# A helical minibinder on a Corynebacterium DUF3558 protein

The surface covered by the binder was a stretch of β-strands bordered by loops, with nonpolar patches set among polar and charged side chains. It belonged to a DUF3558 domain-containing protein from Corynebacterium, and the sequence used may be one domain of that protein.

Target sequence: MRASVGSYAGAVVVGLSLSACSASEEVPTVPEFQFKSGTLAIGEFSSSSVEGNLFDPCTEISPEEYEAAGIPDVRPVPADQEVPGYNSCDTGLYEDKVGQRLVISGGSRSEAGYKTSSDNHLEYPESVVPGLYTITSDMSGVCIAQVDTERGGLKVQMSAQGLGSEDVDSCQVARETIEDLYTAVNTDEEEQ

Starting binder, 63 residues: NDDDDDKDLDLDYIVILKYHYKHLKKKLKEVDGDDEELIEEIEDVIKIIKKQIKKSKKRIFLN

A model of the two together, with the target as the first chain:
């Protein structure tokens, strides 16, 4: 019998069928905030990619969702107090305390941006919120907890200043606020 | 690419510090004038915040 069959030519490779099976069946669920206004995917962004499309936690997170997270009286900051590049919300948290203040913001500074200009970046891989990190600086009592999203950084900014606030862990407060928000808006996936 | 882009970090601290300051200024107007301990506490925190904002503003343009 002859072996001149061009079987080596790979015609039998039937690879023709296999080339399609590399489809992205390996699609892990993308972590996200499941707001009523729409899902907000957690992931890297660049400051330029969110220009004109920055997430606004003051209008895109409902009062009901904030209440479920334990965050009362959320409202946009007054127009004369706006800071360029931020969509900032005042909250009723700690407003009865002299030394404490908490603000929720959408901002254009990414984790990559913080890493190039900050010495005090900490990640929290065991948090229920994927991609949670904190940033601190030389300013005492201030901590920013942030999660990067497709529409910018979702931030909680905490200030704990002076007598009566010495035992307040600003980073823990800020982290827990984001964690509560994430938990409150992420309904259990009814299946795995 | 301007110097302003390098100040996004300072903007985060300015945002919360300005709100904290403005909150305390409002509270100071509302406090009972005889509550000397509370007034002193508010004024002490205001002073701390103003110092931090002043240091930051040399590189920050807020409007």
């Amino acid at each position: 019998m002859r072996a001149s069959v061009g079987s080596y030519a790979g015609a039998v490779v039937v690879g023709l069928s296999l080339s399609a099976c590399s489809a992205s069946e390996e699609v892990p669920t993308v972590p996200e905030f499941q707001f009523k206004s729409g899902t907000l995917a957690i992931g890297e962004f660049s400051s330029s990619s969110v220009e004109g499309n920055l997430f606004d936690p003051c209008t895109e997170i409902s009062p009901e969702e904030y209440e479920a997270a334990g965050i009362p009286d959320v409202r946009p900051v007054p127009a004369d107090q706006e800071v360029p590049g931020y969509n900032s919300c005042d909250t009723g948290l700690y407003e009865d305390k002299v030394g404490q203040r908490l603000v929720i913001s959408g901002g254009s500074r990414s984790e990559a941006g913080y890493k190039t200009s900050s010495d005090n970046h900490l990640e929290y891989p065991e948090s229920v919120v994927p991609g949670l990190y904190t940033i601190t600086s030389d300013m005492s009592g201030v901590c920013i907890a942030q999660v990067d999203t497709e529409r910018g950084g979702l931030k909680v900014q905490m200030s704990a200043q002076g007598l009566g606030s010495e035992d307040v862990d600003s980073c823990q407060v800020a982290r827990e606020t984001i964690e509560d928000l994430y938990t409150a808006v992420n309904t259990d996936e009814e299946e795995q | 690419n301007d110097d302003d882009d390098d100040k996004d970090l300072d903007l985060d601290y300015i945002v919360i510090l300005k709100y904290h300051y403005k909150h305390l200024k409002k509270k100071l107007k509302e406090v009972d004038g005889d509550d000397e301990e509370l007034i002193e506490e508010i004024e002490d925190v205001i002073k701390i915040i103003k110092k931090q904002i002043k240091k930051s503003k040399k590189r920050i343009f807020l409007n």

The binder's helix 2 lay across the strands, near target Val103, Val142 and Gln157. Its helix 3 ran alongside, reaching the target loops that hold Val98, Met139 and Gln161. All structures and outcomes described here were computed, with designs judged at the predicted interface, and none was measured. Each step made one replacement in the template, meaning the best design up to that point, and was compared with it.

## The loops around target Val98, Met139 and Gln161

The first step was Leu24→Ile, in helix 2, where the leucine rested against target Val98. Predicted binding was essentially unchanged, and the starting design remained the template. Isoleucine met the same valine, so either branched aliphatic side chain appeared to suit this nonpolar contact.

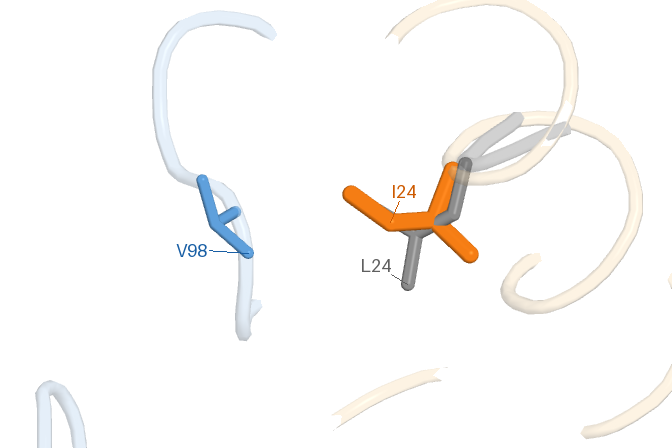
Leu24→Ile beside target Val98, with the old side chain in gray, the new one in orange and target residues in blue. Dashes in these pictures mark polar contacts in a single prediction; the discussion ignores those that don't recur across predictions.

Ile48→Tyr replaced a helix 3 residue that only grazed target Gln161 and Gly162. The calculation had no real preference, and Ile48 stayed. The tyrosine lay more fully against those residues and hydrogen-bonded to target Ser140, but binder Gln52 lost its packing with target Met139. The gains and losses may have cancelled.

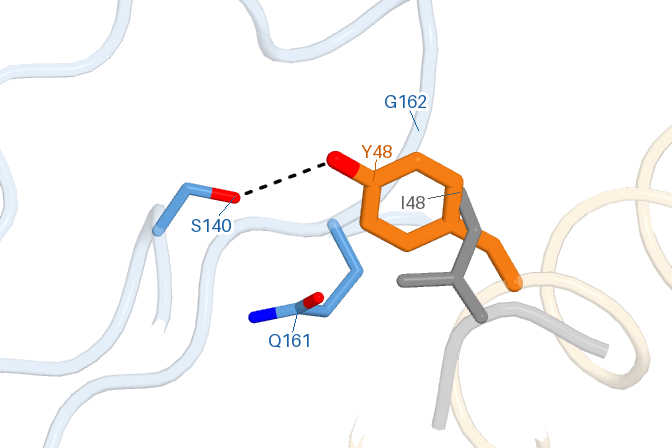
Ile48→Tyr with target Ser140, Gln161 and Gly162.

One turn along came Gln52→Leu. The glutamine had touched target Met139 and hydrogen-bonded to target Gln161 and the backbone of Ser140. The replacement was predicted to improve binding, and this design became the template. Leucine gave up the hydrogen bonds and kept the methionine contact, while binder Ile48 settled against target Gln161. Farther away, binder Leu11 reached target Val83, and binder Asp12 formed a salt bridge with target Arg109. A nonpolar partner probably suited the methionine better, and hydrogen bonds to exposed loops can be worth little when water offers the same.

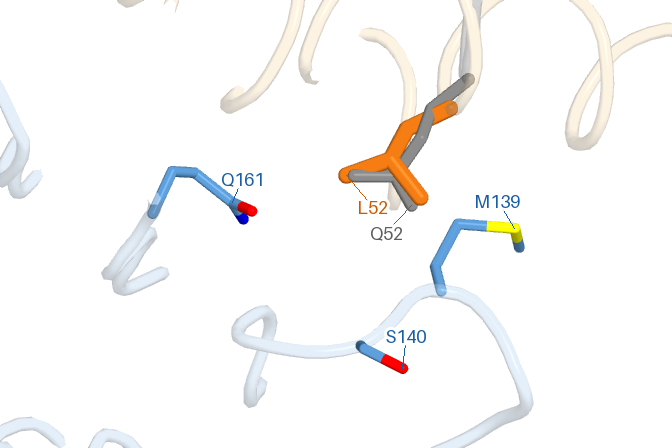
Gln52→Leu with target Met139, Ser140 and Gln161.

Ile49→Val shortened a helix 3 side chain that made only glancing contact with target Gln161. The variant was expected to bind about as well as the template and was not kept. Valine was just as peripheral. The salt bridge from binder Asp12 to target Arg109 disappeared without evident cost, suggesting that it was dispensable.

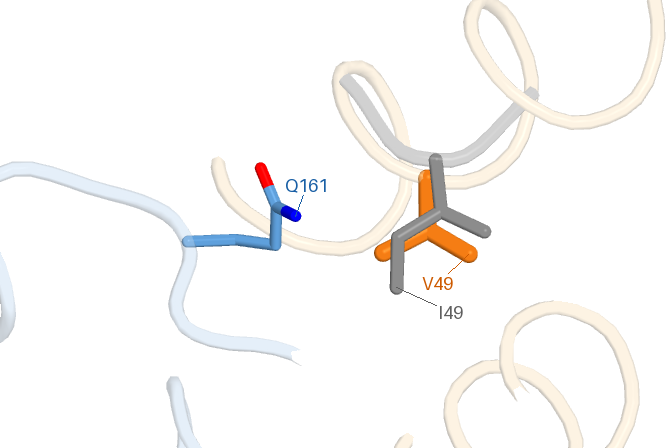
Ile49→Val near target Gln161.

## The region around target Ser137 and Val142

Tyr13→Glu altered the start of helix 2, where the tyrosine hydrogen-bonded to target Asp119 and lay against Ser137, Met139, Val142 and Ile144. The calculation neither favored nor disfavored it, so Tyr13 remained. The binder shifted, and glutamate hydrogen-bonded to target Ser137 and Ser140 while still touching Val142 and Ile144. Binder Leu11 came away from target Val83 and Tyr86. One set of contacts seemed to have been traded for another of similar value.

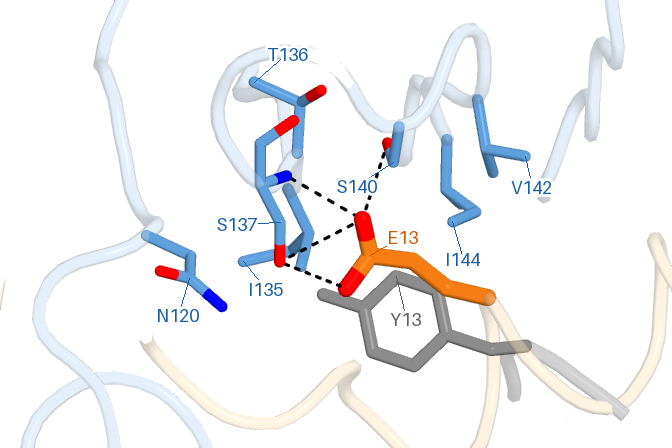
Tyr13→Glu with target residues including Thr136, Ser137, Ser140, Val142 and Ile144.

In helix 3, Ser56→Phe put a large ring in place of a small residue adjoining target Met139. No clear change in binding was predicted, and the template was kept. The ring lay against target Ser137 and Ser140 instead of the methionine. Those small polar residues probably offered it little nonpolar surface to cover.

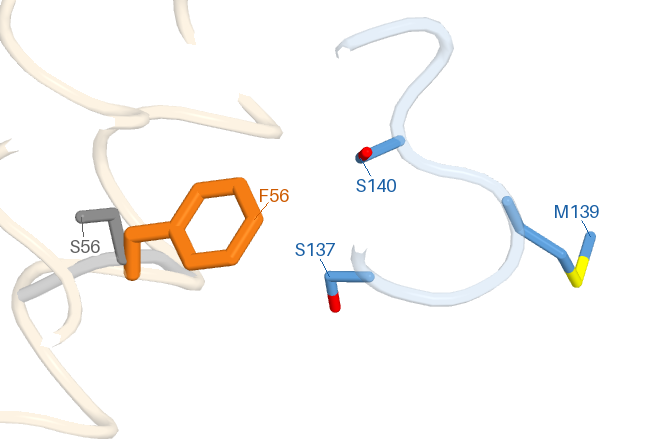
Ser56→Phe with target Ser137, Met139 and Ser140.

## Helix 2 along the strands and the target Gln81 loop

Lys22→Pro changed a residue within helix 2 that leaned on target Gln81. This design was expected to be a much weaker binder and was dropped. Proline scarcely reached the glutamine, and binder His20 lost its packing against target Ser159 and Gln161. Proline cannot donate the backbone hydrogen bond that a helix needs, so strain in the main binding helix was a likelier cause than the loss of the lysine's contact.

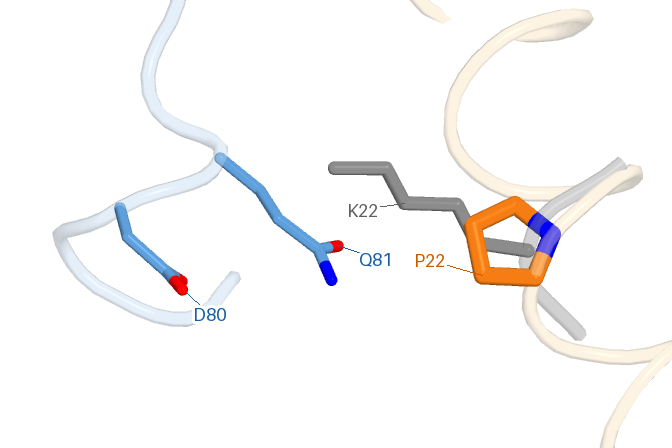
Lys22→Pro with target Asp80 and Gln81.

Asp12→Phe followed, at the beginning of the same helix. The aspartate's side chain hydrogen-bonded to target Tyr86 and Tyr114 and formed salt bridges with Arg109 and Lys155, while its backbone bonded to Tyr86 and Gln157. The calculation disfavored the replacement, and Asp12 was retained. Phenylalanine touched target Val142 and Ile144 but made none of the polar interactions, and binder Leu11 lost its hold on target Val83 and Tyr86. Nonpolar contact apparently could not make up for a carboxylate among hydroxyl groups and positive charges.

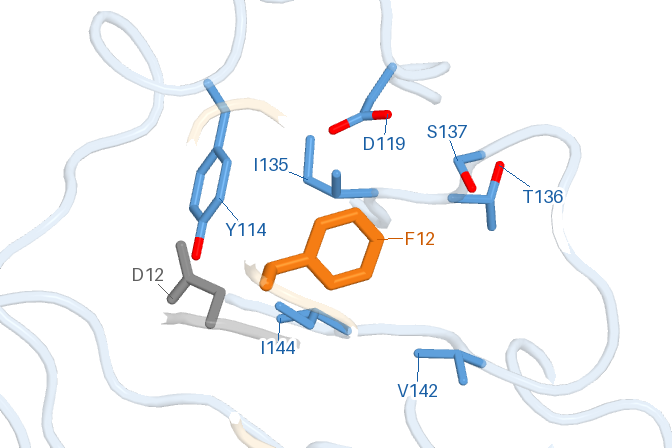
Asp12→Phe with target residues including Tyr114, Val142 and Ile144.

Tyr19→Val removed a ring from the middle of helix 2. It had contacted target Val77, Gln81, Ser88 and Val103 and hydrogen-bonded to the Gln81 backbone. The variant was expected to be a stronger binder and became the template, carrying Leu52 with it. Valine touched target Asp90 and Val103. Elsewhere, binder Lys22 gained a salt bridge to target Asp80, and binder Tyr13 a hydrogen bond to target Ser137. The smaller side chain may have let the helix and the neighboring target loop fit together more comfortably.

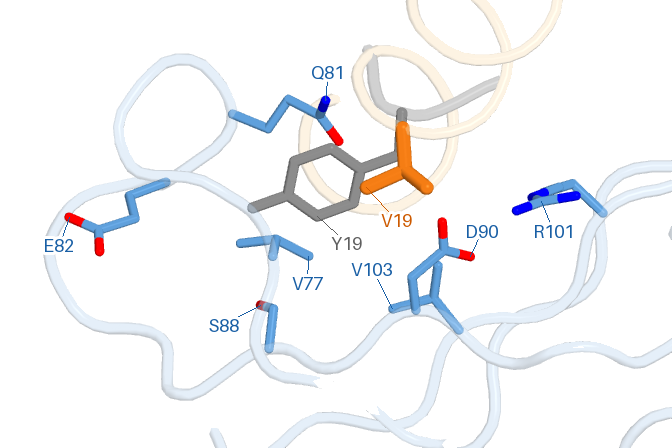
Tyr19→Val with target residues including Val77, Gln81, Ser88, Asp90 and Val103.

## The rim near target Ser108 and Met139

Asp8→Glu lengthened a residue in the binder loop before helix 2, where the aspartate hydrogen-bonded to target Ser108. Predicted binding stayed about level, and the replacement was not adopted. Glutamate found no steady partner on the target, which suggested that the original hydrogen bond contributed little.

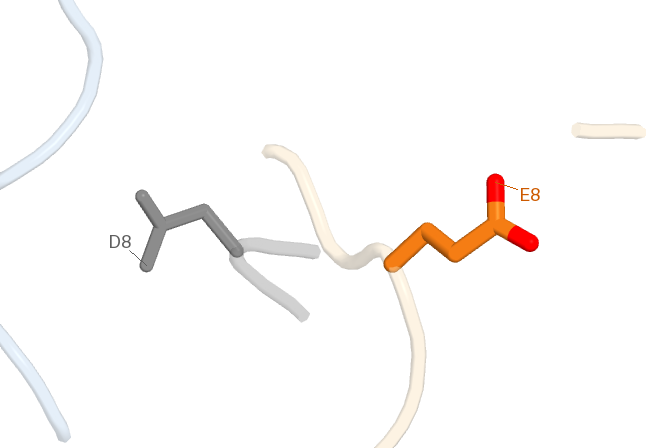
Asp8→Glu, with the old binder laid onto the new pose and no target residue close enough to be drawn.

Ser56→Thr added a methyl group to the serine beside target Met139. The calculation was indifferent, so serine stayed. Threonine only brushed the methionine. With phenylalanine also tolerated, this position seemed to matter little to the interface.

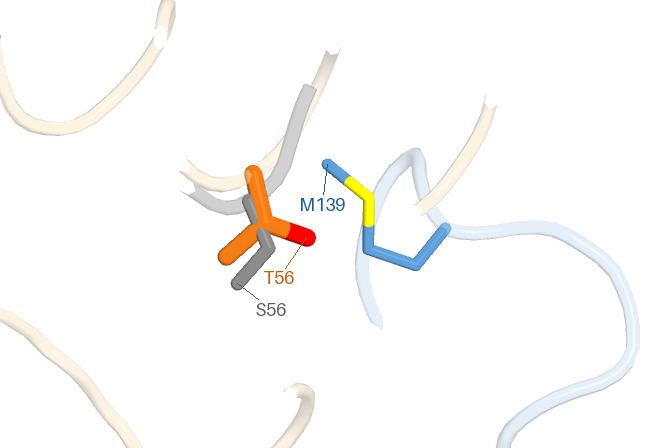
Ser56→Thr beside target Met139.

## The central strands and the target Val98 loop

Ile16→Glu introduced a charge in helix 2, where the isoleucine sat on target Arg101, Leu102, Val103, Gln157 and Ser159. It was predicted to impair binding severely and was discarded. Glutamate hydrogen-bonded to Gln157 and still touched Val103, but the rest of the packing was gone. Binder Asp12 also lost its salt bridge to target Lys155. Stripping water from a carboxylate at the center of the interface, with no salt bridge in return, was probably costly.

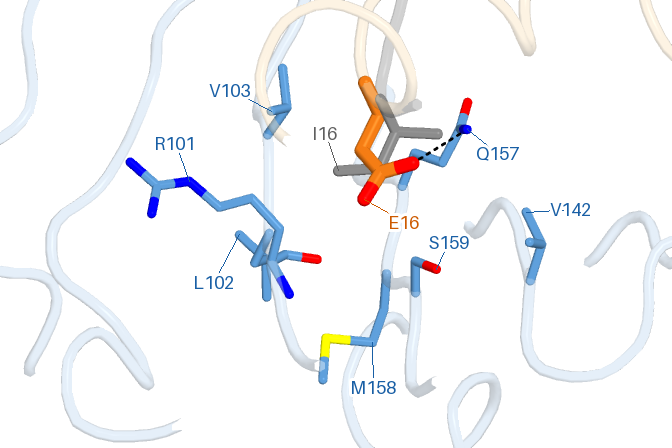
Ile16→Glu with target residues including Arg101, Leu102, Val103, Gln157 and Ser159.

Leu24→Tyr returned to the leucine that rested on target Val98. The calculation strongly disfavored it, and Leu24 was kept. Tyrosine moved onto target Gly99 and hydrogen-bonded to the backbone of Gly99 and Gln100, leaving the valine. Binder Ile42 also lost contact with Val98, and binder His20 lost its hydrogen bond to that residue's backbone. Since isoleucine had been tolerated, the bulkier ring likely disrupted the close fit around the valine.

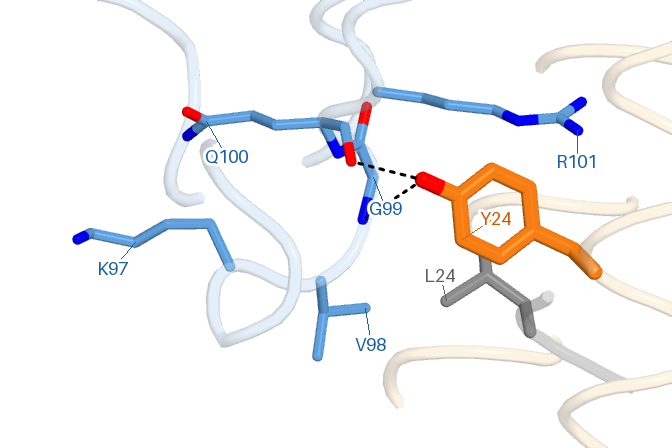
Leu24→Tyr with target Lys97, Val98, Gly99, Gln100 and Arg101.

## The flanks near target Ser108, Val98 and Val83

Asp8→Asn removed the charge from the loop residue that hydrogen-bonded to target Ser108. The design was expected to be neither a stronger nor a weaker binder, and the template stood. Asparagine lost that bond and only skimmed target Tyr86. As with glutamate, the link to Ser108 appeared unnecessary.

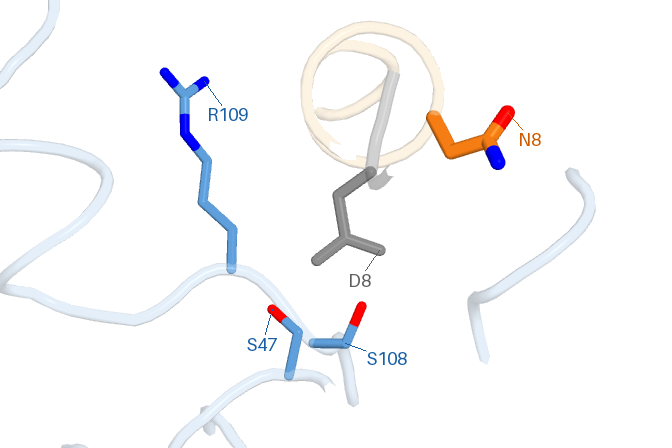
Asp8→Asn with target Ser47, Ser108 and Arg109.

Glu41→Phe replaced a helix 3 glutamate that lay against target Val98. Little effect on binding was predicted, and Glu41 remained. The ring kept the valine contact and reached target Leu163, while binder Val45 lost touch with target Gly99. The contacts did not make clear why the added nonpolar packing brought no gain.

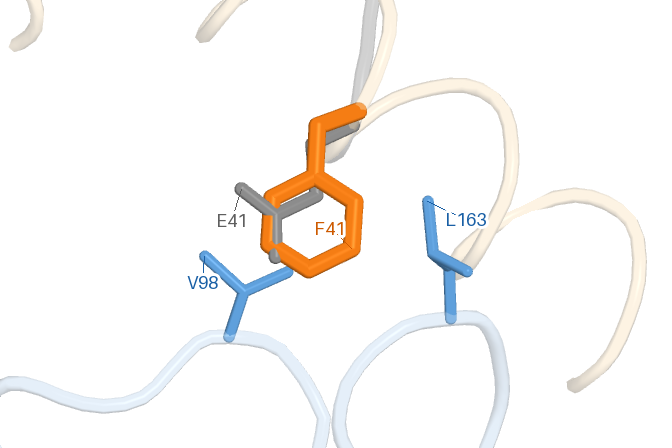
Glu41→Phe with target Val98 and Leu163.

Val15→Phe enlarged a helix 2 residue nestled among target Val83, Tyr86 and Gln157. The replacement was predicted to impair binding and was set aside. Phenylalanine reached target Ser88 and Val103 but left Tyr86. That tyrosine also lost its packing with binder Leu11 and its hydrogen bond to the backbone of binder Asp12. The ring was probably too large to fit without displacing the start of the helix.

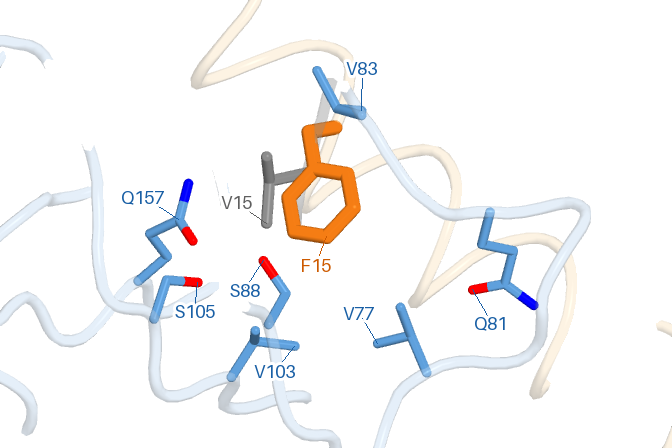
Val15→Phe with target residues including Val83, Ser88, Val103 and Gln157.

## The whole interface

The best design carried Gln52→Leu and Tyr19→Val. Its interface was predicted with confidence, and it was expected to be a much stronger binder than the starting design.

Final binder: NDDDDDKDLDLDYIVILKVHYKHLKKKLKEVDGDDEELIEEIEDVIKIIKKLIKKSKKRIFLN

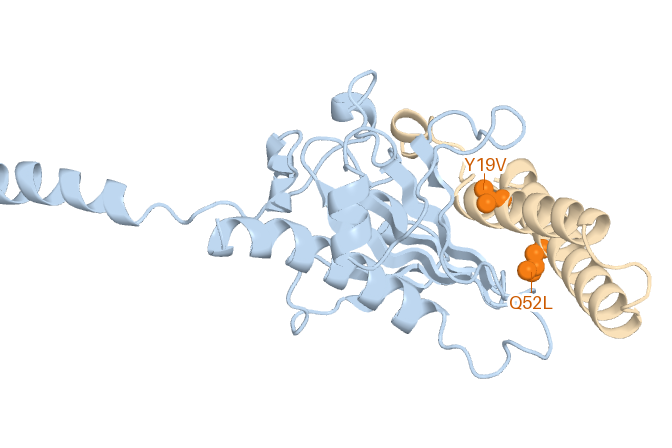
The final complex, with the target in pale blue, the binder in pale orange and side chains that differ from the start as orange spheres.

The predictions favored an unbroken helix 2 presenting compact nonpolar side chains to the target's strands: Val15 beside target Val83 and Tyr86, Ile16 over Val103 and Gln157, and Val19 next to Val103. They also favored an aspartate at binder position 12, among target Tyr86, Tyr114 and Lys155. At the loops, they preferred leucine or isoleucine at binder position 24 against target Val98, and leucine at 52 against target Met139. Binder His20 hydrogen-bonded to target Ser159 and the Val98 backbone, though it was never replaced and its contribution was untested.

Binder positions 8, 13, 41, 48, 49 and 56 tolerated the replacements tried, without predicted gain. The calculation disfavored aromatic rings at 12, 15 and 24, and preferred valine to tyrosine at 19. Its heaviest penalties fell on a buried charge at 16, a proline at 22 and a tyrosine at 24. Overall, the predictions favored side chains that fitted without disturbing their neighbors over those that simply added bulk or hydrogen bonds.